Scientist: The target is a SnoaL-like domain protein from Rhodobacterales: MTTERARRVEWMAKEHAAAWSEGASQKIAELFAEHGTISVNGGEPHVGRAAIGENAKELLATFPGLVVHCRETRHAGDRAVFIWTLEGNHAETGNFVSLAGWHEWELNDDMQVKRCCGFFDAGDLERQIKGK

The starting antibody Fv is: VH: QVQLVQSGAEVKKPGASVKVSCKASGYDFTKNIMHWVRQAPGQGLEWMGETYLNTGEATYNEKFKGKATMTRDTSTSTAYMELSSLRSEDTAVYYCTIFFRFTDGASYWGQGTLVTVSS VL: DIVMTQTPLSLSVTPGQPASISCRSSQSSSFFDVFDYFEWYLQKPGQSPKLLIYKATDRASGVPDRFSGSGSGTDFTLKISRVEAEDVGVYYCFQKKSSSSTFGQGTKLEIK

The two are predicted to dock like this:
Amino acid sequence: MTTERARRVEWMAKEHAAAWSEGASQKIAELFAEHGTISVNGGEPHVGRAAIGENAKELLATFPGLVVHCRETRHAGDRAVFIWTLEGNHAETGNFVSLAGWHEWELNDDMQVKRCCGFFDAGDLERQIKGK
Amino acid sequence: QVQLVQSGAEVKKPGASVKVSCKASGYDFTKNIMHWVRQAPGQGLEWMGETYLNTGEATYNEKFKGKATMTRDTSTSTAYMELSSLRSEDTAVYYCTIFFRFTDGASYWGQGTLVTVSS
Amino acid sequence: DIVMTQTPLSLSVTPGQPASISCRSSQSSSFFDVFDYFEWYLQKPGQSPKLLIYKATDRASGVPDRFSGSGSGTDFTLKISRVEAEDVGVYYCFQKKSSSSTFGQGTKLEIK
């Protein structure tokens, strides 16, 4: 029961990381419930699979060859944490970025993400984009 | 020097198509996003969509989905915007533009292409 | 579906006086909360538009320091500390947000 849920959460995180690494924006959005949300660093949420997919397309085009790794997962009840790393080259500057962060997930009864909050060091990302 | 040079003015009949080109020079073509903006006579600027020049993926203003097609050819450093099923209200100047947000904060605009649609 | 409201739509200013243009968006333009994808453009008569301000507050290359931008989230302001004759034209705010980028209606600035 708890072990099965832990294994399912880990599988979800690894599949999500693979979808990002494959550039599969529709597959990225399919992690989420139909009206699910994602916000980044406490910003305004993207609501629904269509908006999430369009946001993913923008990020994927900004970092061609983007690779996301699932490093760890945690779960408690309907809550999960997906600890990731992300790397790629910025489309405008060509500079390599390597970023560590996490997602906090709230899951519905069908094990879809109804609410996601992403966190990472935004200042560090900007420095790396500029080559600093 | 960064430069965007657009194709010349066109006169079209309703129902026809037009393909505007934008040839870029002076920078690594795949390292930017090409935006397309139109301006009807006496009107404001209207964002039509963009092409990520690295991947060729385009994103459209909802108003232009199914009407505009934005592409690029990396071998000639040229972006294209094609409009189908032209109507008289499509008469406008069409601009291509790029912006270097993370390098020098400079934007570059094509000279504009007048497309006139009349019967 | 972003609604951008720019005020005023027209300004008549005596040279040397300040001017202020406001832009309000129905949705925030922040990307990764690092980048406010909000810009101000000036289109002088008979010319292509020219970038004045990007990231809401940063002056574009070659733009005089009498131009300043402020704001975040949904409310943004362009200020001209002392208007000069060369500043005439139409000012546009612009917001980039995923697939919903939008210009404001424009503000025509004229010398009185």

How does it sit?

Colleague: Structures and binding effects here all come from computation, with nothing measured. I number each chain sequentially, marking antibody residues HC (heavy) or LC (light); unmarked residues are the target's. In CDR-H3, HC R101 and HC F102 make backbone hydrogen bonds to loop residue E92. CDR-L1 lays LC F31 against helical E58 and LC F32 against V40, L59, F120 and L125. LC K96 forms a salt bridge with E58, and LC K55 with E126.

Scientist: Is this binder improved by HC Y52L, HC F99L and LC D33N together?

Colleague: It appears not; predicted binding worsens. The smaller HC L52 only grazes A61, where tyrosine rested, and HC L99 loses a faint E92 contact. LC N33 hydrogen-bonds to the backbone of N41 instead of G43, and the LC K96 salt bridge disappears. No single replacement can be blamed.

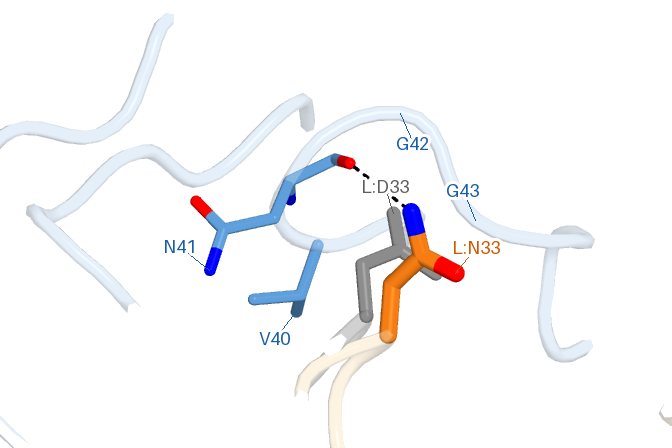
LC D33N near target V40, N41 and G43, with the old side chain gray, the new one orange and target residues blue. Throughout, dashed lines are the polar contacts of just the one model drawn; some don't hold up in repeat predictions, and the text doesn't count them.

Scientist: Would swapping the baseline for the variant with HC N32G, HC F102K and LC F32L improve our hit?

Colleague: No, a large predicted setback, with no reliable placement on the target. Two well-packed rings go at once, including that of HC F102 against H90, E92 and I129. Lysine may suit that patch poorly, but its effect isn't isolated.

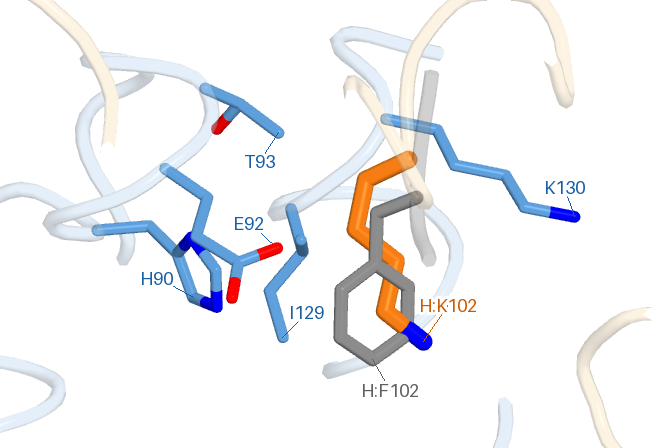
HC F102K with target H90, E92 and I129.

Scientist: Consider HC K31P, HC Y52E and HC R101F. Do they raise, lower or preserve binding?

Colleague: They lower it sharply in the prediction, leaving the pose uncertain. The original residues touched A61 and the loop around E92. Proline restricts the backbone and the other two alter charge, so several causes are plausible.

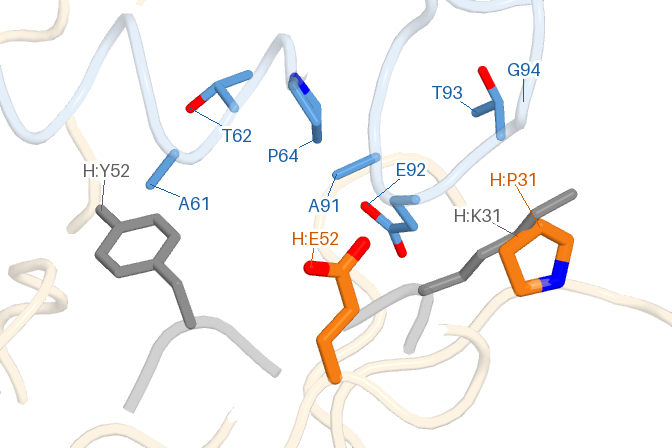
HC K31P and HC Y52E with target A61, A91 and E92.

Scientist: Can you tell me whether LC S30D damages the interface?

Colleague: It likely benefits binding, and becomes the baseline. Neither residue holds a steady target contact, so the effect seems indirect. The antibody shifts: HC E57 gains a salt bridge with K57 and HC N54 meets A61, while LC F32 leaves L59 and F120.

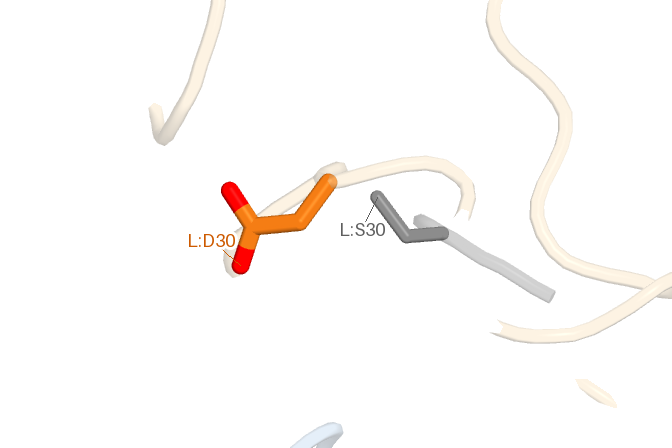
LC S30D, with the old binder laid onto the new pose and no target residue close enough to draw.

Scientist: Should I expect LC K96T to leave binding intact, or change it?

Colleague: Expect a change, much for the worse. Short, neutral threonine loses the salt bridge to E58. The pose also moves, costing HC T103 its hydrogen bonds to E92, so the damage may reflect that rearrangement as much as the missing charge.

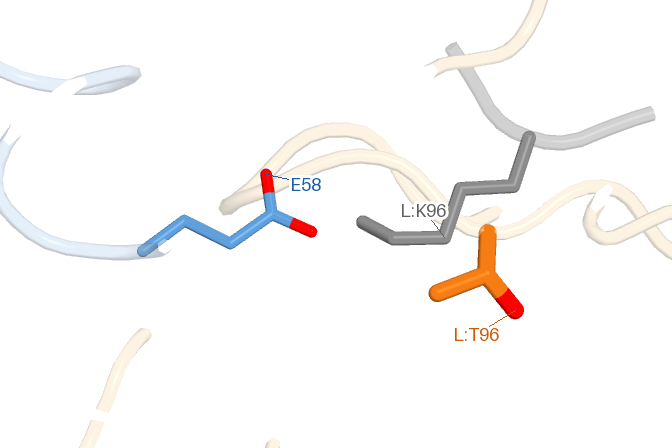
LC K96T with target E58.

Scientist: Do HC K31R, HC E57D and LC V34I improve the binder?

Colleague: It appears so, and all three carry forward. HC R31 keeps lysine's contact with A91 and adds a hydrogen bond to the E92 backbone. The larger LC I34 reaches F63 as well as L125. These gains may outweigh the shorter HC D57 losing its salt bridge to K57.

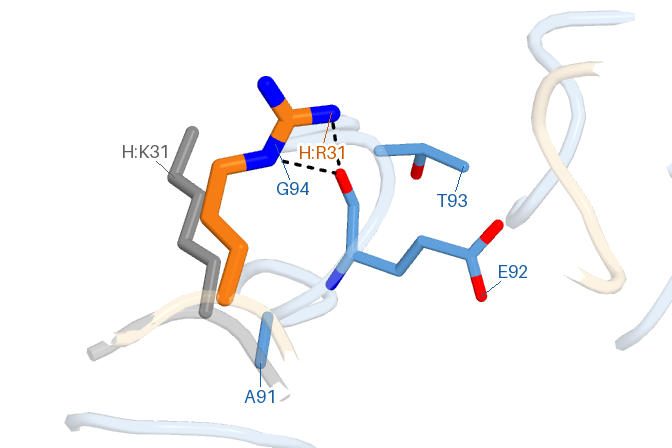
HC K31R with target A91, E92, T93 and G94.

Scientist: Would trading the baseline for the variant with HC F102Y, LC F32L and LC S98A help?

Colleague: Yes, a predicted improvement, and our new baseline. HC Y102 keeps the ring's contacts and extends to T93 and K130, polar neighbors that could suit its hydroxyl. LC L32 adds a backbone hydrogen bond to N41, while LC A98 gives up hydrogen bonds to N55 and E58 but still touches N55. The credit belongs to the set.

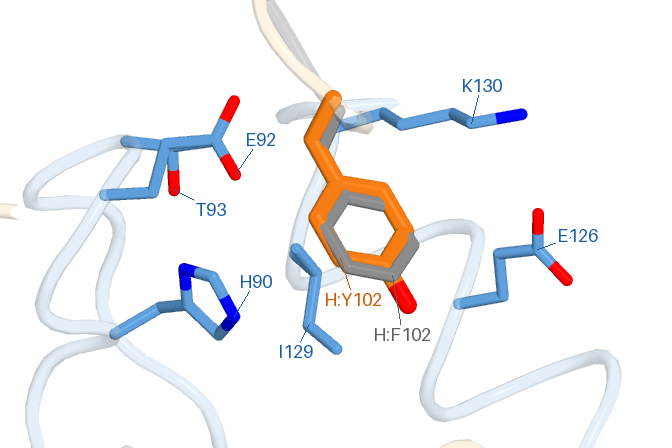
HC F102Y with target H90, E92, T93, I129 and K130.

Scientist: Take HC R101N. Does binding rise, fall or hold?

Colleague: Predicted binding falls steeply, and no dependable pose emerges. Arginine bonded to E92 through its backbone, which asparagine also has, so the contacts don't explain this. Its side chain may support the loop's shape or complement nearby acidic residues.

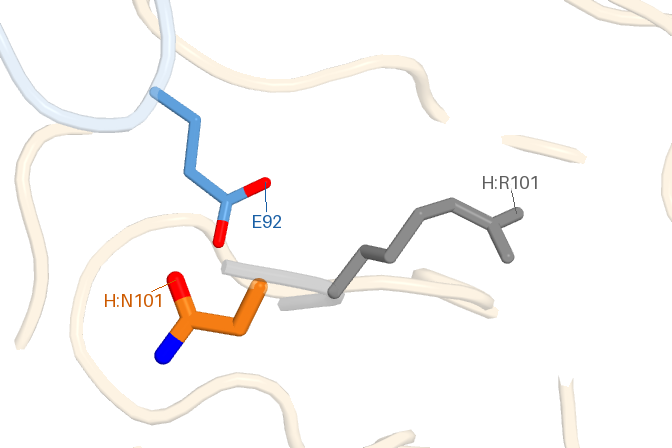
HC R101N with target E92, the variant laid onto the earlier design's pose.

Scientist: Does LC F35Q damage the interface?

Colleague: Yes, binding likely suffers badly. Phenylalanine lay across E58, L59 and T62. Glutamine hydrogen-bonds to E58 and the N55 backbone, but abandons L59 and T62, and the pose shifts. Polar bonds seem a poor substitute for a broad nonpolar face here.

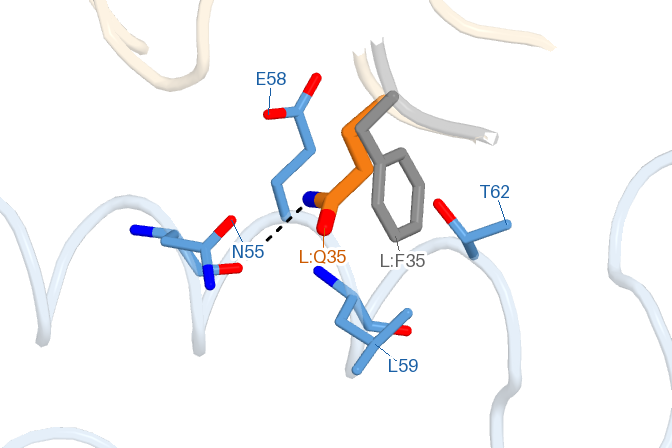
LC F35Q with target N55, E58, L59 and T62.

Scientist: Should I expect HC R31H to leave binding intact?

Colleague: No, expect it to worsen. Histidine still touches A91 but loses arginine's packing and hydrogen bond at E92, perhaps because it lacks the reach in this pose.

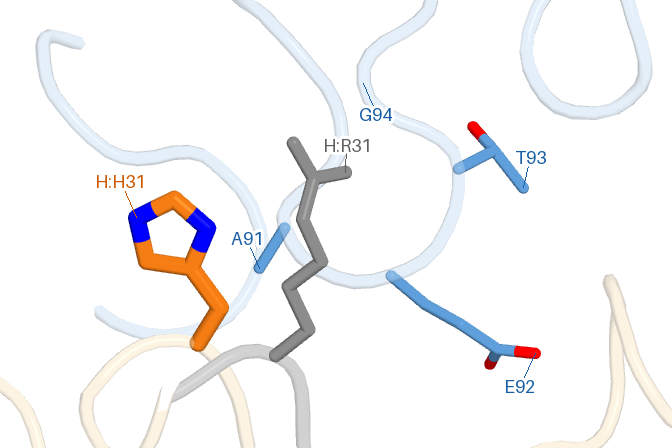
HC R31H with target A91, E92, T93 and G94.

Scientist: Is the binder improved by LC F35M?

Colleague: It appears not; modelled binding worsens, though less than with glutamine. Methionine keeps E58 and L59 but misses T62. That suggests nonpolar character helps, and the ring's breadth helps further.

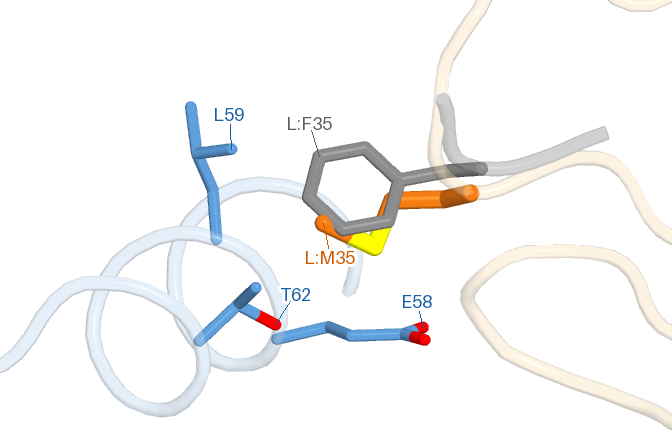
LC F35M with target E58, L59 and T62.

Scientist: Would the HC I33H variant make a better hit than the baseline?

Colleague: Yes, the prediction improves, so it takes over. Isoleucine made no lasting contact, whereas histidine rests on A61 and hydrogen-bonds to T62. A ring with polar nitrogens plausibly suits this helix end, offering both packing and bonding.

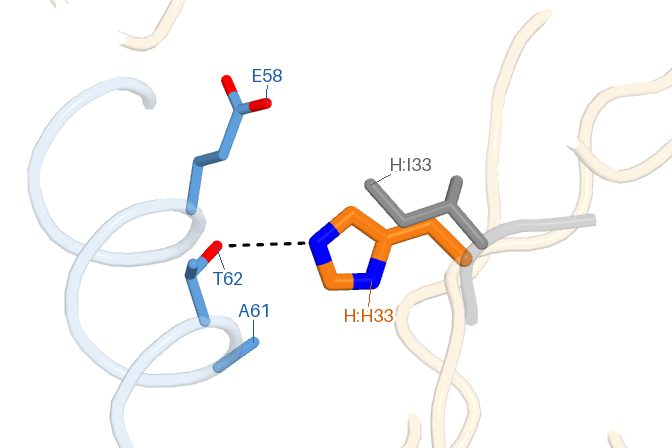
HC I33H with target E58, A61 and T62.

Scientist: Consider HC A58T. Does it raise, lower or preserve binding?

Colleague: It lowers predicted binding. Alanine only brushed E54, and threonine makes no steady contact. The pose shifts, breaking the hydrogen bonds from HC R31 to E92 and HC H33 to T62, though others form. Any harm seems indirect.

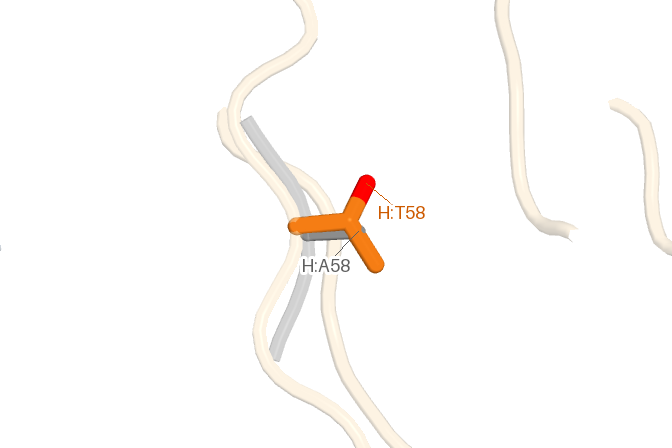
HC A58T, with the old binder laid onto the new pose and no target residue near enough to show.

Scientist: Can you tell me whether HC N32G, LC D33G and LC Y37N harm the interface?

Colleague: They likely benefit binding, and join the baseline. HC G32 bonds backbone to backbone with A91, perhaps helped by glycine's flexibility. LC N37 hydrogen-bonds to E58, which tyrosine barely reached, while LC G33 loosens contact with V40. As the pose shifts, HC H33 trades T62 for the A61 backbone and HC R31 loses its hydrogen bonds to E92. Individual contributions remain unclear.

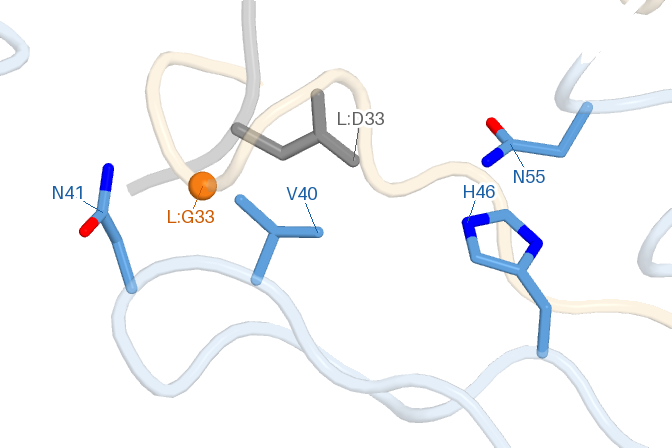
LC D33G with target V40, N41, H46 and N55.

Scientist: Should I expect HC F100L, LC F31S and LC K96N to change binding?

Colleague: Yes, expect it to be far worse. HC L100 still meets E92, but little LC S31 cannot cover E58, L59 and T62 as phenylalanine did, and LC N96 drops the E58 salt bridge. The lost ring is a plausible culprit, though it isn't changed alone.

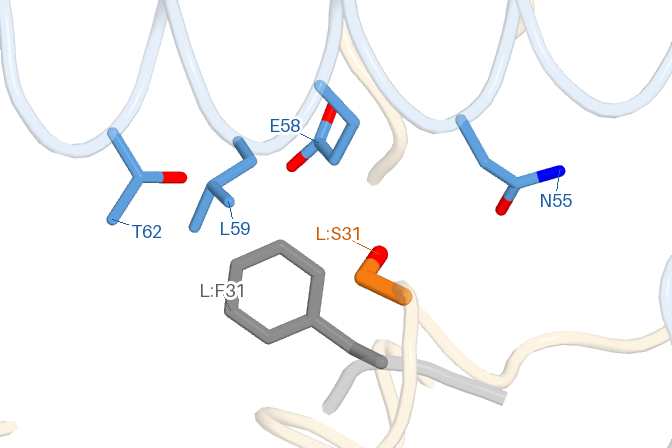
LC F31S with target N55, E58, L59 and T62.

Scientist: Does LC K96I improve the binder?

Colleague: It appears not; predicted binding barely changes, and the baseline stays. Isoleucine forfeits the salt bridge, and LC N37 also lets go of E58. So the charge seems dispensable in this design. Threonine's large loss came on an earlier baseline, with a pose shift.

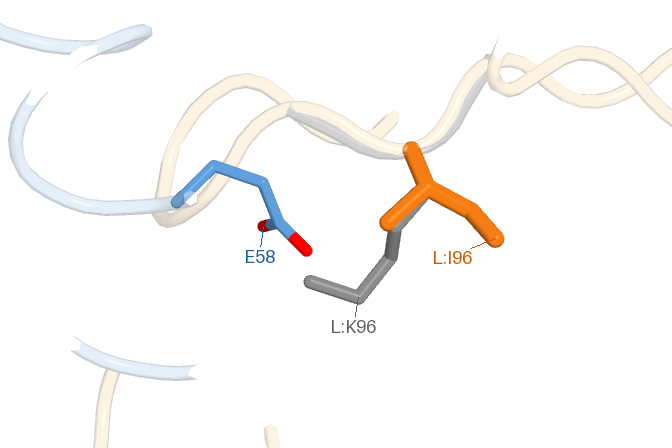
LC K96I with target E58.

Scientist: Would swapping the baseline for the HC R31Q variant improve our hit?

Colleague: No, it's a lateral change in the prediction, so arginine stays. Glutamine only skims the loop where arginine packed against E92 and G94. Arginine's hydrogen bond to E92 is already gone, which may explain why replacing it costs less than it did with histidine.

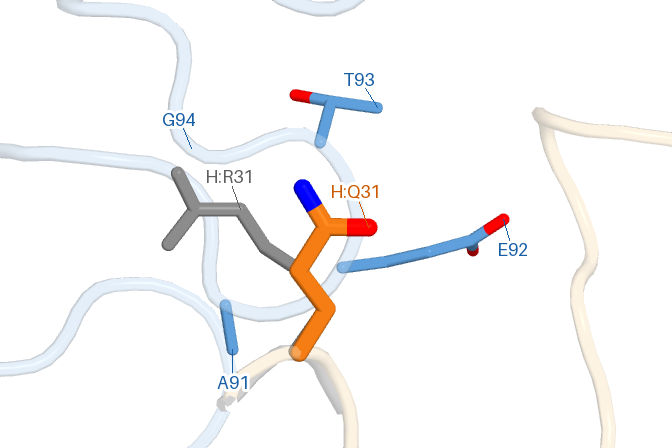
HC R31Q with target A91, E92, T93 and G94.

Scientist: Which design comes out best?

Colleague: This one, predicted to bind far better than the start, with a confidently modelled interface: VH: QVQLVQSGAEVKKPGASVKVSCKASGYDFTRGHMHWVRQAPGQGLEWMGETYLNTGDATYNEKFKGKATMTRDTSTSTAYMELSSLRSEDTAVYYCTIFFRYTDGASYWGQGTLVTVSS VL: DIVMTQTPLSLSVTPGQPASISCRSSQSSDFLGIFDNFEWYLQKPGQSPKLLIYKATDRASGVPDRFSGSGSGTDFTLKISRVEAEDVGVYYCFQKKASSSTFGQGTKLEIK

It carries HC K31R, N32G, I33H, E57D and F102Y, plus LC S30D, F32L, D33G, V34I, Y37N and S98A.

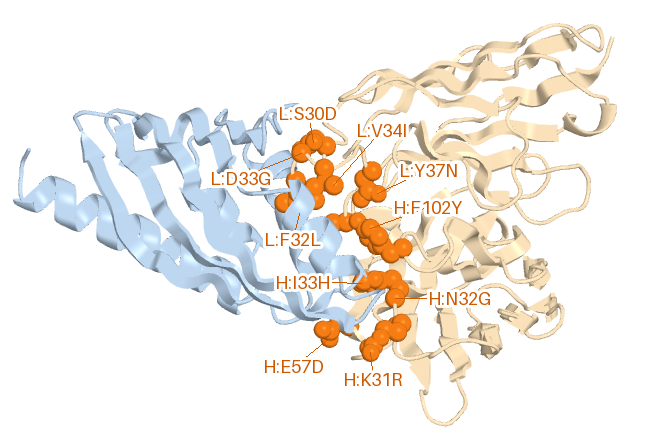
The whole final complex, with the target pale blue, the binder pale orange and side chains that differ from the start as orange spheres.

Scientist: What does this target want from a binder?

Colleague: The predictions favor a grip on the E92 loop: backbone hydrogen bonds from HC 101 to 103, arginine at HC 101, and an aromatic at HC 102, where tyrosine spans H90 to K130 and bonds to E126. HC G32 bonds to A91, and histidine suits HC 33 beside A61.

Along the helix from E54 to T62, they favor phenylalanine at LC 35 and probably LC 31, with hydrogen bonds from CDR-L3 and LC N37 to the glutamates. Aliphatic LC L32 and LC I34 cover L59, F120 and L125, LC K55 pairs with E126, and aspartate is favored at LC 30.

They disfavor trading those rings for polar side chains, as well as HC R101N and HC A58T. The long positive residues at HC 31 and LC 96 seem to depend on context: glutamine and isoleucine, respectively, are tolerated in the best design, while histidine and threonine weaken predicted binding in earlier ones.